The starting design is a helical minibinder of 93 residues that rests its first two helices against an Imm33 domain-containing immunity protein from Bacillus.

Target sequence: MVSKNIINKTGKLKRILRENLIEAADDSWKFVSEFDDDNSIDDSENLALCDFNAVANIELAILGIYELPIGSDLQLVSENGKIRFINNLTGE

Starting design: SLARKAENRRKVKKVLGIMLDVIAGGSYSSNLEAADGFANSVDAFLDFFPRFIDATVEVLEEAIKEYGKRPVPDYVRPALRIVLGYVLARRAN

The two are predicted to dock like this:
Amino acid sequence: MVSKNIINKTGKLKRILRENLIEAADDSWKFVSEFDDDNSIDDSENLALCDFNAVANIELAILGIYELPIGSDLQLVSENGKIRFINNLTGE
Amino acid sequence: SLARKAENRRKVKKVLGIMLDVIAGGSYSSNLEAADGFANSVDAFLDFFPRFIDATVEVLEEAIKEYGKRPVPDYVRPALRIVLGYVLARRAN
Repeated sequence: MVSKNIINKTGKLKRILRENLIEAADDSWKFVSEFDDDNSIDDSENLALCDFNAVANIELAILGIYELPIGSDLQLVSENGKIRFINNLTGE
Repeated sequence: SLARKAENRRKVKKVLGIMLDVIAGGSYSSNLEAADGFANSVDAFLDFFPRFIDATVEVLEEAIKEYGKRPVPDYVRPALRIVLGYVLARRAN
């Protein structure tokens, strides 16, 4: 699942989650833009089904994290053009 | 162990192979843009999996040889060389 803000280039990718979802149609990854909040990401009209690799065409760096397990919660930080991921669960 | 090294290399080849497929299918305005994206993804991978750094160098060296023969966009081969140089510098520090 990916925020439509990211697909439409309205907002940049900011947060990535891997959730243990009951529905098998999900790839367990959720991609959240800088302009999304808890309400917008719970509204299915703001989300789209999108392959992980399709999101990688927008932000290639996410391919570095795809082996991370269910429950991962990461924040994307850009510093002088360099992209890093901070683990929201550990702060590292 | 030799079995663990072979498993590490296989995992890294799978991950880097996906990265390179995405890069080759992408649209980039410059060699530097492609290299920055690739470097960011490799950096993120090694931040979470630092034990794979030697396997990453080996797979990148192999990829340079393989992609030298493939019909890929012009930015792919320079991006491979730039990122290999980056990973080698990272390993040395």

Binder helix 1 lies across target A56, N57, L60, L63 and Y66. Helix 2 covers target L60, G64, I65 and L68 and reaches the strand residues L74, K82, I83 and F85. Every structure and outcome here is computed, and none is measured experimentally. Each variant is built on, and compared with, the best design so far, called the incumbent.

What does G37L/F45L do to binder helix 2, where G37 grazes target L60 and F45 rests on target G64?

Prediction: The variant is predicted to bind worse, and it has no reliable placement on the target. Leucine may crowd position 37, or cover G64 less well than a flat ring does, but the pair cannot separate these possibilities.

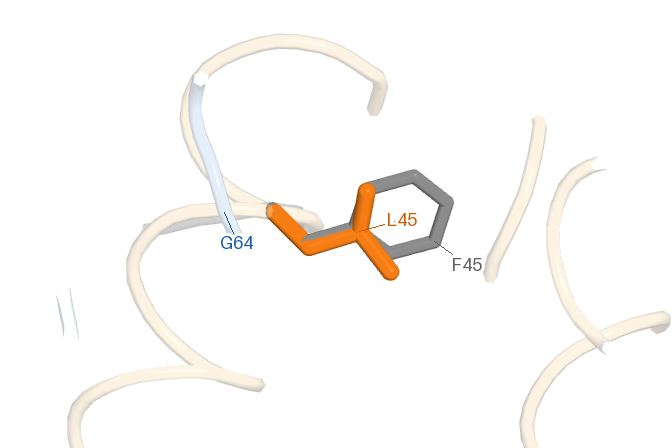
F45L beside target G64, with the old side chain in gray, the new one in orange and the target in blue. Dashes in these pictures mark polar contacts in a single prediction; the text counts only contacts that most of the models share.

How about M19V, in helix 1, where the methionine leans on target L63?

Prediction: Predicted affinity falls sharply, leaving the new contacts uncertain. Valine is shorter and branches close to the backbone, so it probably reaches L63 poorly and suits the helix less well.

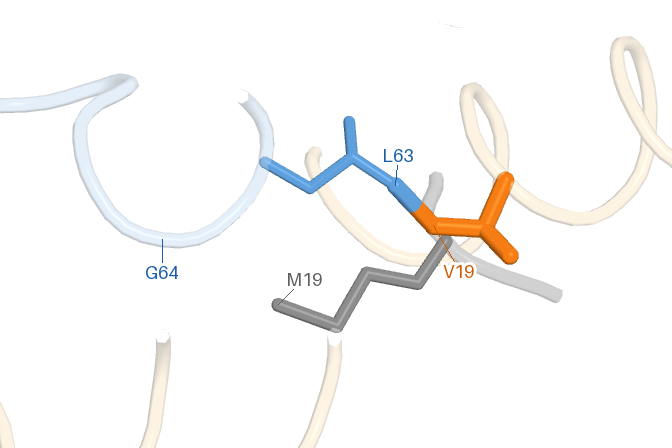
M19V shown with target L63 and G64.

Binder G37 only brushes target L60, as Y86 in helix 4 does target K82. What follows from G37M/Y86H?

Prediction: This pair is predicted to bind worse, with no dependable bound arrangement. Added bulk at position 37 is again a suspect, though the histidine could also be responsible.

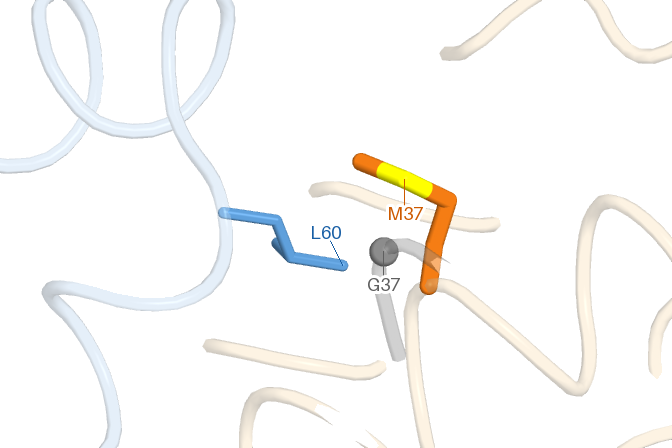
G37M next to target L60.

What happens with A44T, given that this helix 2 alanine sits against target G64 and F85?

Prediction: Predicted affinity is about level, and the incumbent stays. Threonine touches the same G64 and F85, which suggests that a slightly larger side chain fits but adds nothing useful.

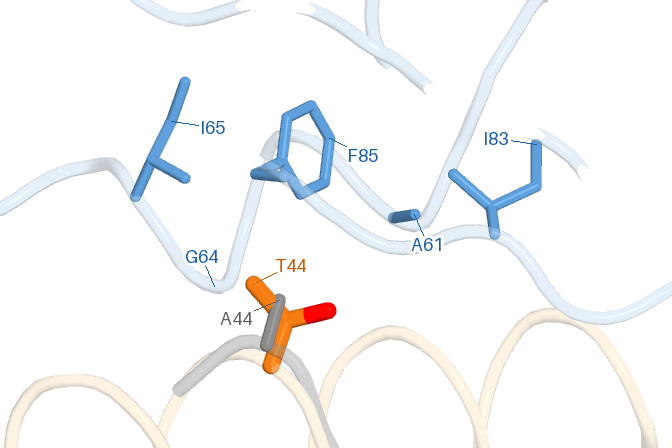
A44T among target A61, G64, I65, I83 and F85.

Binder S41, in helix 2, lies against target L60. How does S41F fare, with an aromatic ring replacing a small polar group?

Prediction: It is predicted to bind much worse, and no trustworthy complex emerges. Phenylalanine is chemically a good partner for leucine, so the likely problem is a lack of room between the helices.

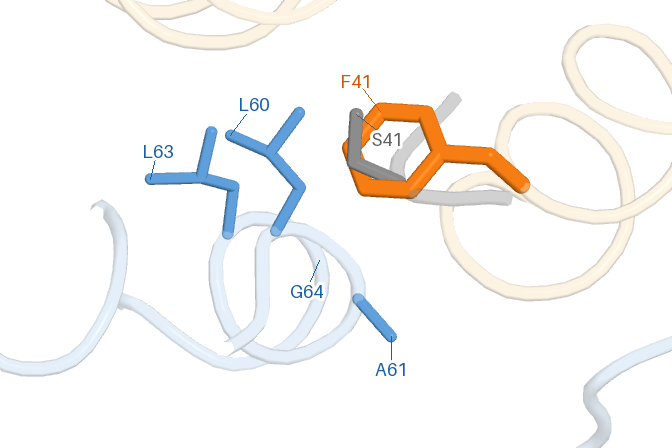
S41F with target L60, A61, L63 and G64.

And F38T, at a helix 2 position that makes only glancing contact with target L60?

Prediction: Predicted affinity falls, and the binder's placement becomes unclear. So faint a contact hardly explains the result. The ring may instead support the binder's own fold.

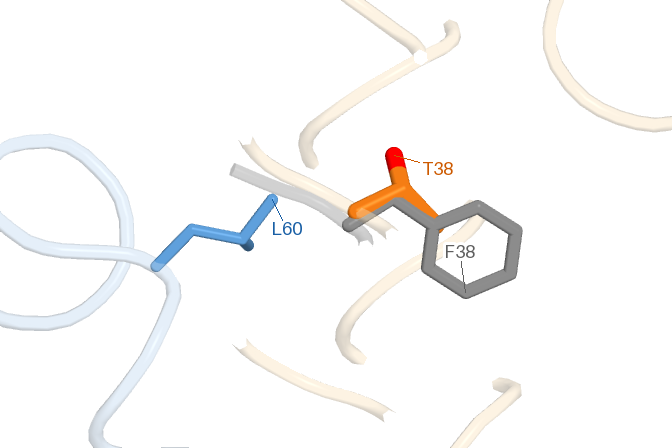
F38T near target L60.

What does G37Y do alone, putting tyrosine where the binder's glycine skims target L60?

Prediction: There is a large fall in predicted affinity, with no clear binding geometry. This time position 37 is isolated. Glycine has no side chain, so its light contact may mark a close approach with little space for a ring.

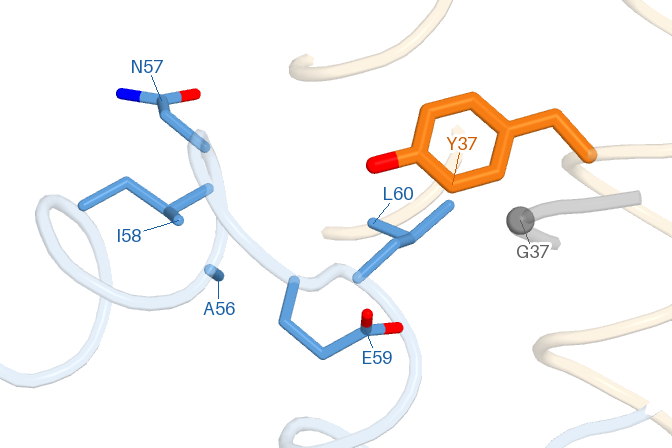
G37Y alongside target A56, N57, I58, E59 and L60.

Back at binder A44, against target G64 and F85, what comes of A44K?

Prediction: The lysine variant is predicted to bind worse and cannot be placed with confidence. A site that tolerates threonine probably cannot house a long, charged side chain among nonpolar neighbours.

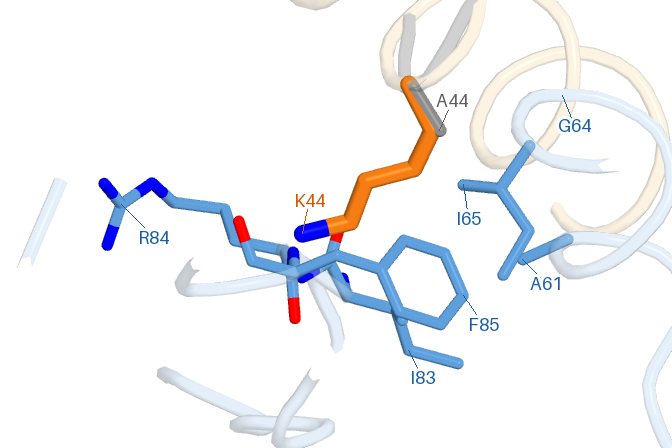
A44K, laid onto the earlier design's pose, with target A61, G64, I65, I83, R84 and F85.

Binder K14, in helix 1, just reaches target Y66. What is the effect of K14W?

Prediction: Predicted affinity falls steeply, and there is no reliable complex to inspect. The slight original contact does not account for this. Tryptophan may be too bulky, or the positive charge may be useful near target E67.

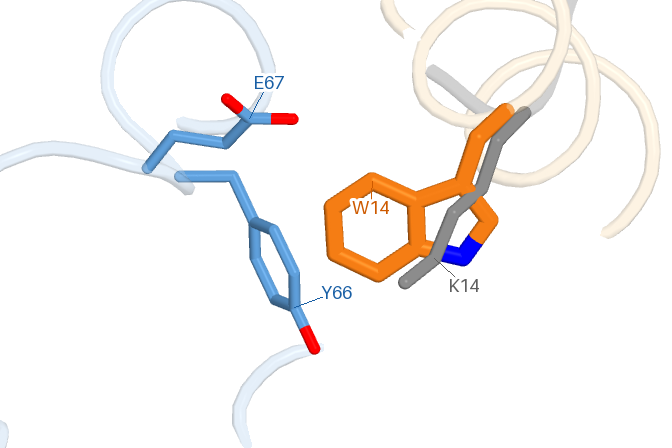
K14W beside target Y66 and E67.

What about S41A, which removes the hydroxyl from the binder serine lying on target L60?

Prediction: Predicted affinity rises, and this variant becomes the incumbent. A41 keeps the contact with L60. Alanine favors helices and avoids burying a polar group against leucine, either of which could explain the gain. Together with S41F, this suggests a site for something both small and nonpolar.

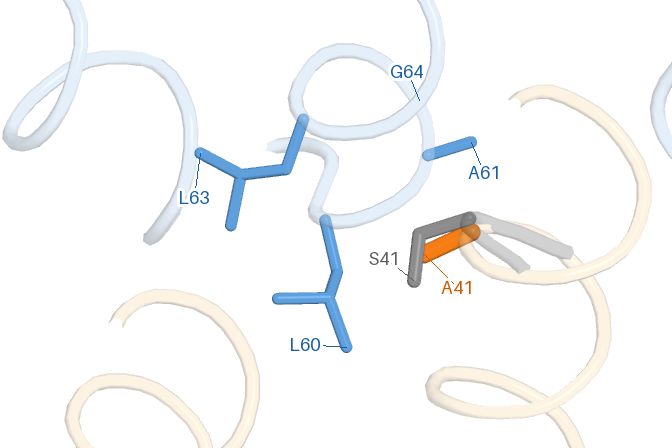
S41A facing target L60, A61, L63 and G64.

With A41 carried forward, binder M19 touches target L63, while N40 rests on target I83 and hydrogen-bonds to its backbone. Where does M19L/N40V lead?

Prediction: The pair is predicted to bind far worse, and its contacts are unresolved. Valine's side chain cannot make the hydrogen bond, and leucine may fit L63 less well than flexible methionine does. Neither change can be blamed individually.

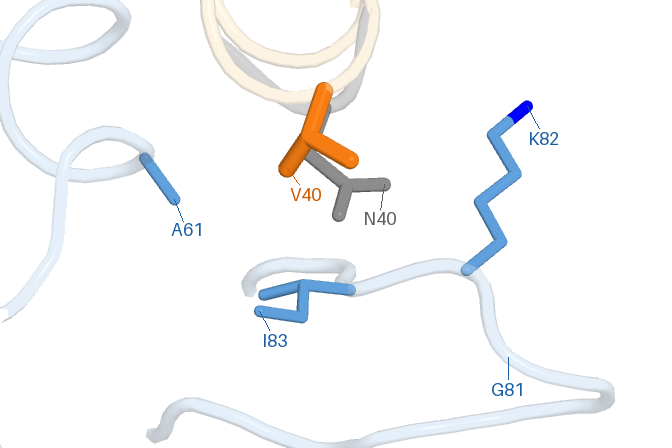
N40V with target A61, G81, K82 and I83.

How does G37L behave by itself on this incumbent, replacing the glycine at the edge of target L60?

Prediction: Predicted affinity falls a long way, and no convincing arrangement is found. Every variant with a large residue at position 37 has lost ground, which is consistent with crowding near L60.

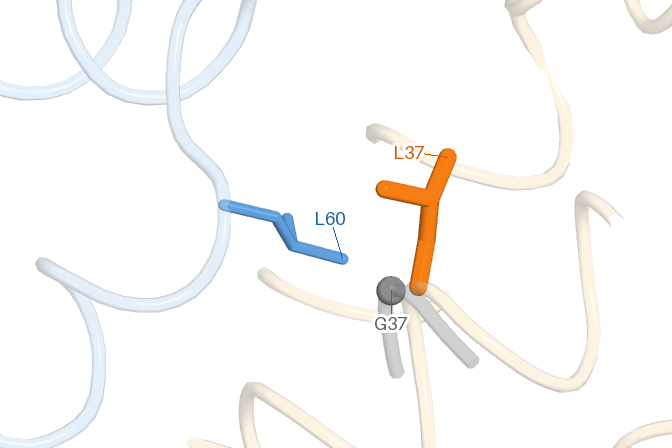
G37L beside target L60.

Binder F48, in helix 2, nestles among target I65, L68, L74 and F85. What does F48L make of this hydrophobic patch?

Prediction: The variant is predicted to bind much worse, with its position on the target uncertain. Leucine keeps the nonpolar character, so the patch probably needs the size and shape of the ring, perhaps including its aromatic contact with F85.

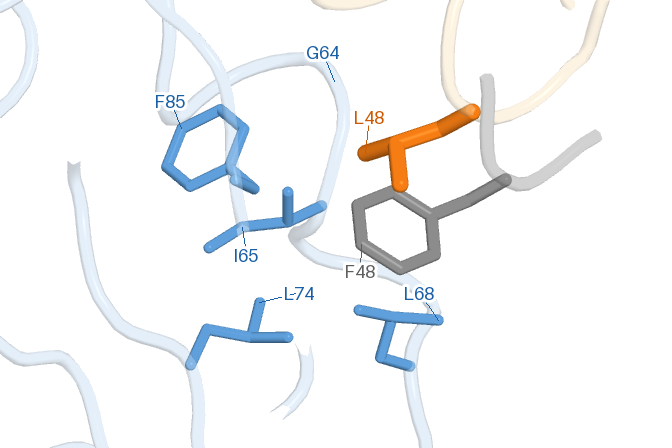
F48L among target G64, I65, L68, L74 and F85.

What happens when N40L alone replaces the binder asparagine that touches target I83 and bonds to its backbone?

Prediction: Here predicted affinity falls heavily, and the new contacts cannot be read reliably. Leucine is close to asparagine in size but lacks its flat, polar amide, which likely suits the exposed target backbone. Losing that amide may also have hurt M19L/N40V.

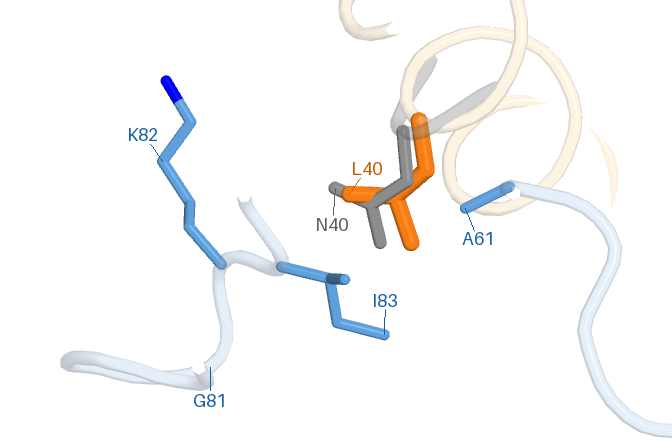
N40L near target A61, G81, K82 and I83.

In the incumbent, I18 of helix 1 sits against target L63. What does I18M do?

Prediction: It is predicted to bind better and takes over as the incumbent. M18 touches both L63 and target Y66. Binder K14 now rests on Y66 and hydrogen-bonds to it, and binder M19 reaches target L60. Meanwhile, binder N40 loses its bond and packing with target I83, and binder F49 leaves target E67.

The flexible methionine plausibly lets helix 1 settle more snugly. The gain also suggests that the I83 hydrogen bond is not the whole explanation for N40L.

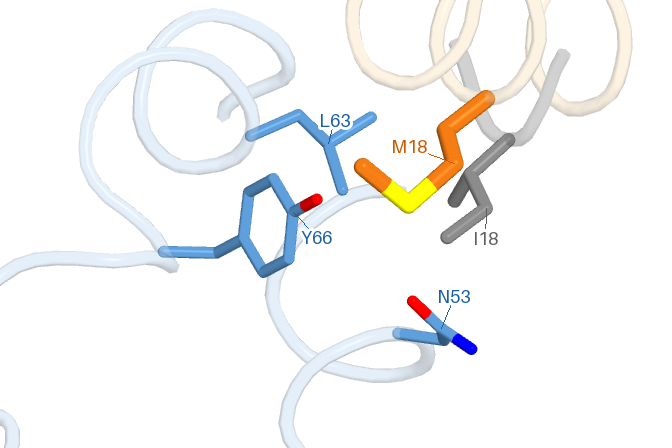
I18M with target N53, L63 and Y66.

With M18 and A41 in place, binder I23 in helix 1 lies on target L60, and binder F52, in a loop, has no consistent target partner. What results from I23L/F52K?

Prediction: Predicted affinity rises, making this the new incumbent. L23 stays on L60, and K52 forms a salt bridge with target E67. Binder V15 gains contact with E67, binder V22 meets target L63, and N40 recovers its hydrogen bond to the target's I83 backbone. Binder K14 lets go of target Y66, as M19 does of L60.

The charge pair may help, as may leucine's greater ease in a helix, but neither change is tested alone.

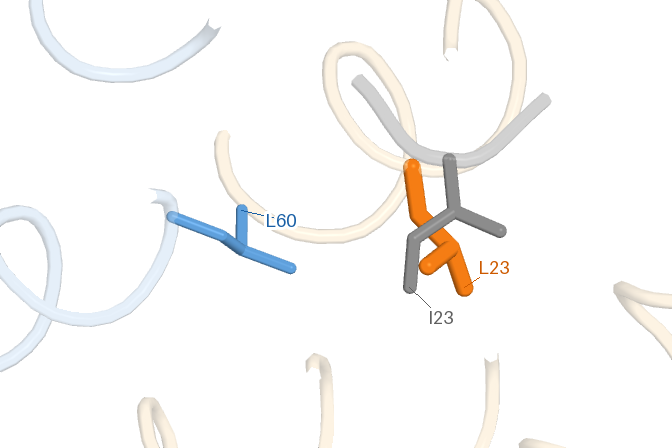
I23L against target L60.

The best design overall carries I18M/I23L/S41A/F52K. It is predicted to bind far better than the start, with a confidently modelled interface.

Final design: SLARKAENRRKVKKVLGMMLDVLAGGSYSSNLEAADGFANAVDAFLDFFPRKIDATVEVLEEAIKEYGKRPVPDYVRPALRIVLGYVLARRAN

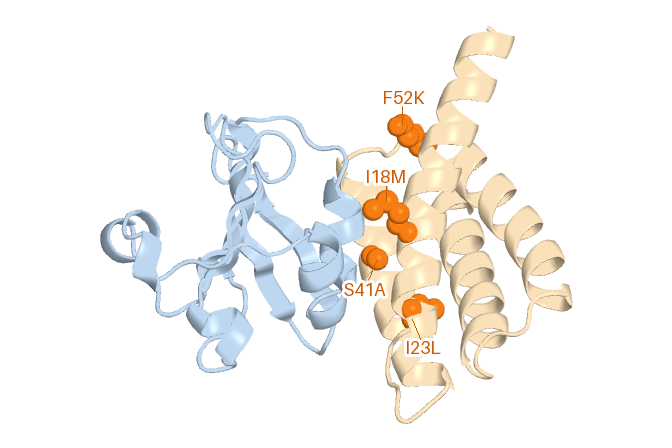
The whole final complex, with the target in pale blue, the binder in pale orange and the side chains that differ from the start as orange spheres.

What, then, does this target want from a binder? The predictions favor nonpolar side chains along helix 1: methionine at 18 over target L63 and Y66, methionine at 19 on L63, and V22 and L23 around target L60. On helix 2, they favor alanine at 41, a small residue at 44, and phenylalanine at 48 for the patch around target I65 and F85. Asparagine is preferred at 40, where it finally bonds to the backbone of target G81 and I83.

The best design also keeps binder F45 over target G64 and F49 against target E67 and L68. It pairs binder D43 with target K82 and binder K52 with target E67, though none of these residues is tested alone.

The predictions argue against bulk at binder positions 37 and 41, lysine at 44, valine at 19, and leucine at 40 or 48. They also disfavor tryptophan at 14 and threonine at 38, so a residue that hardly touches the target is not necessarily free to change.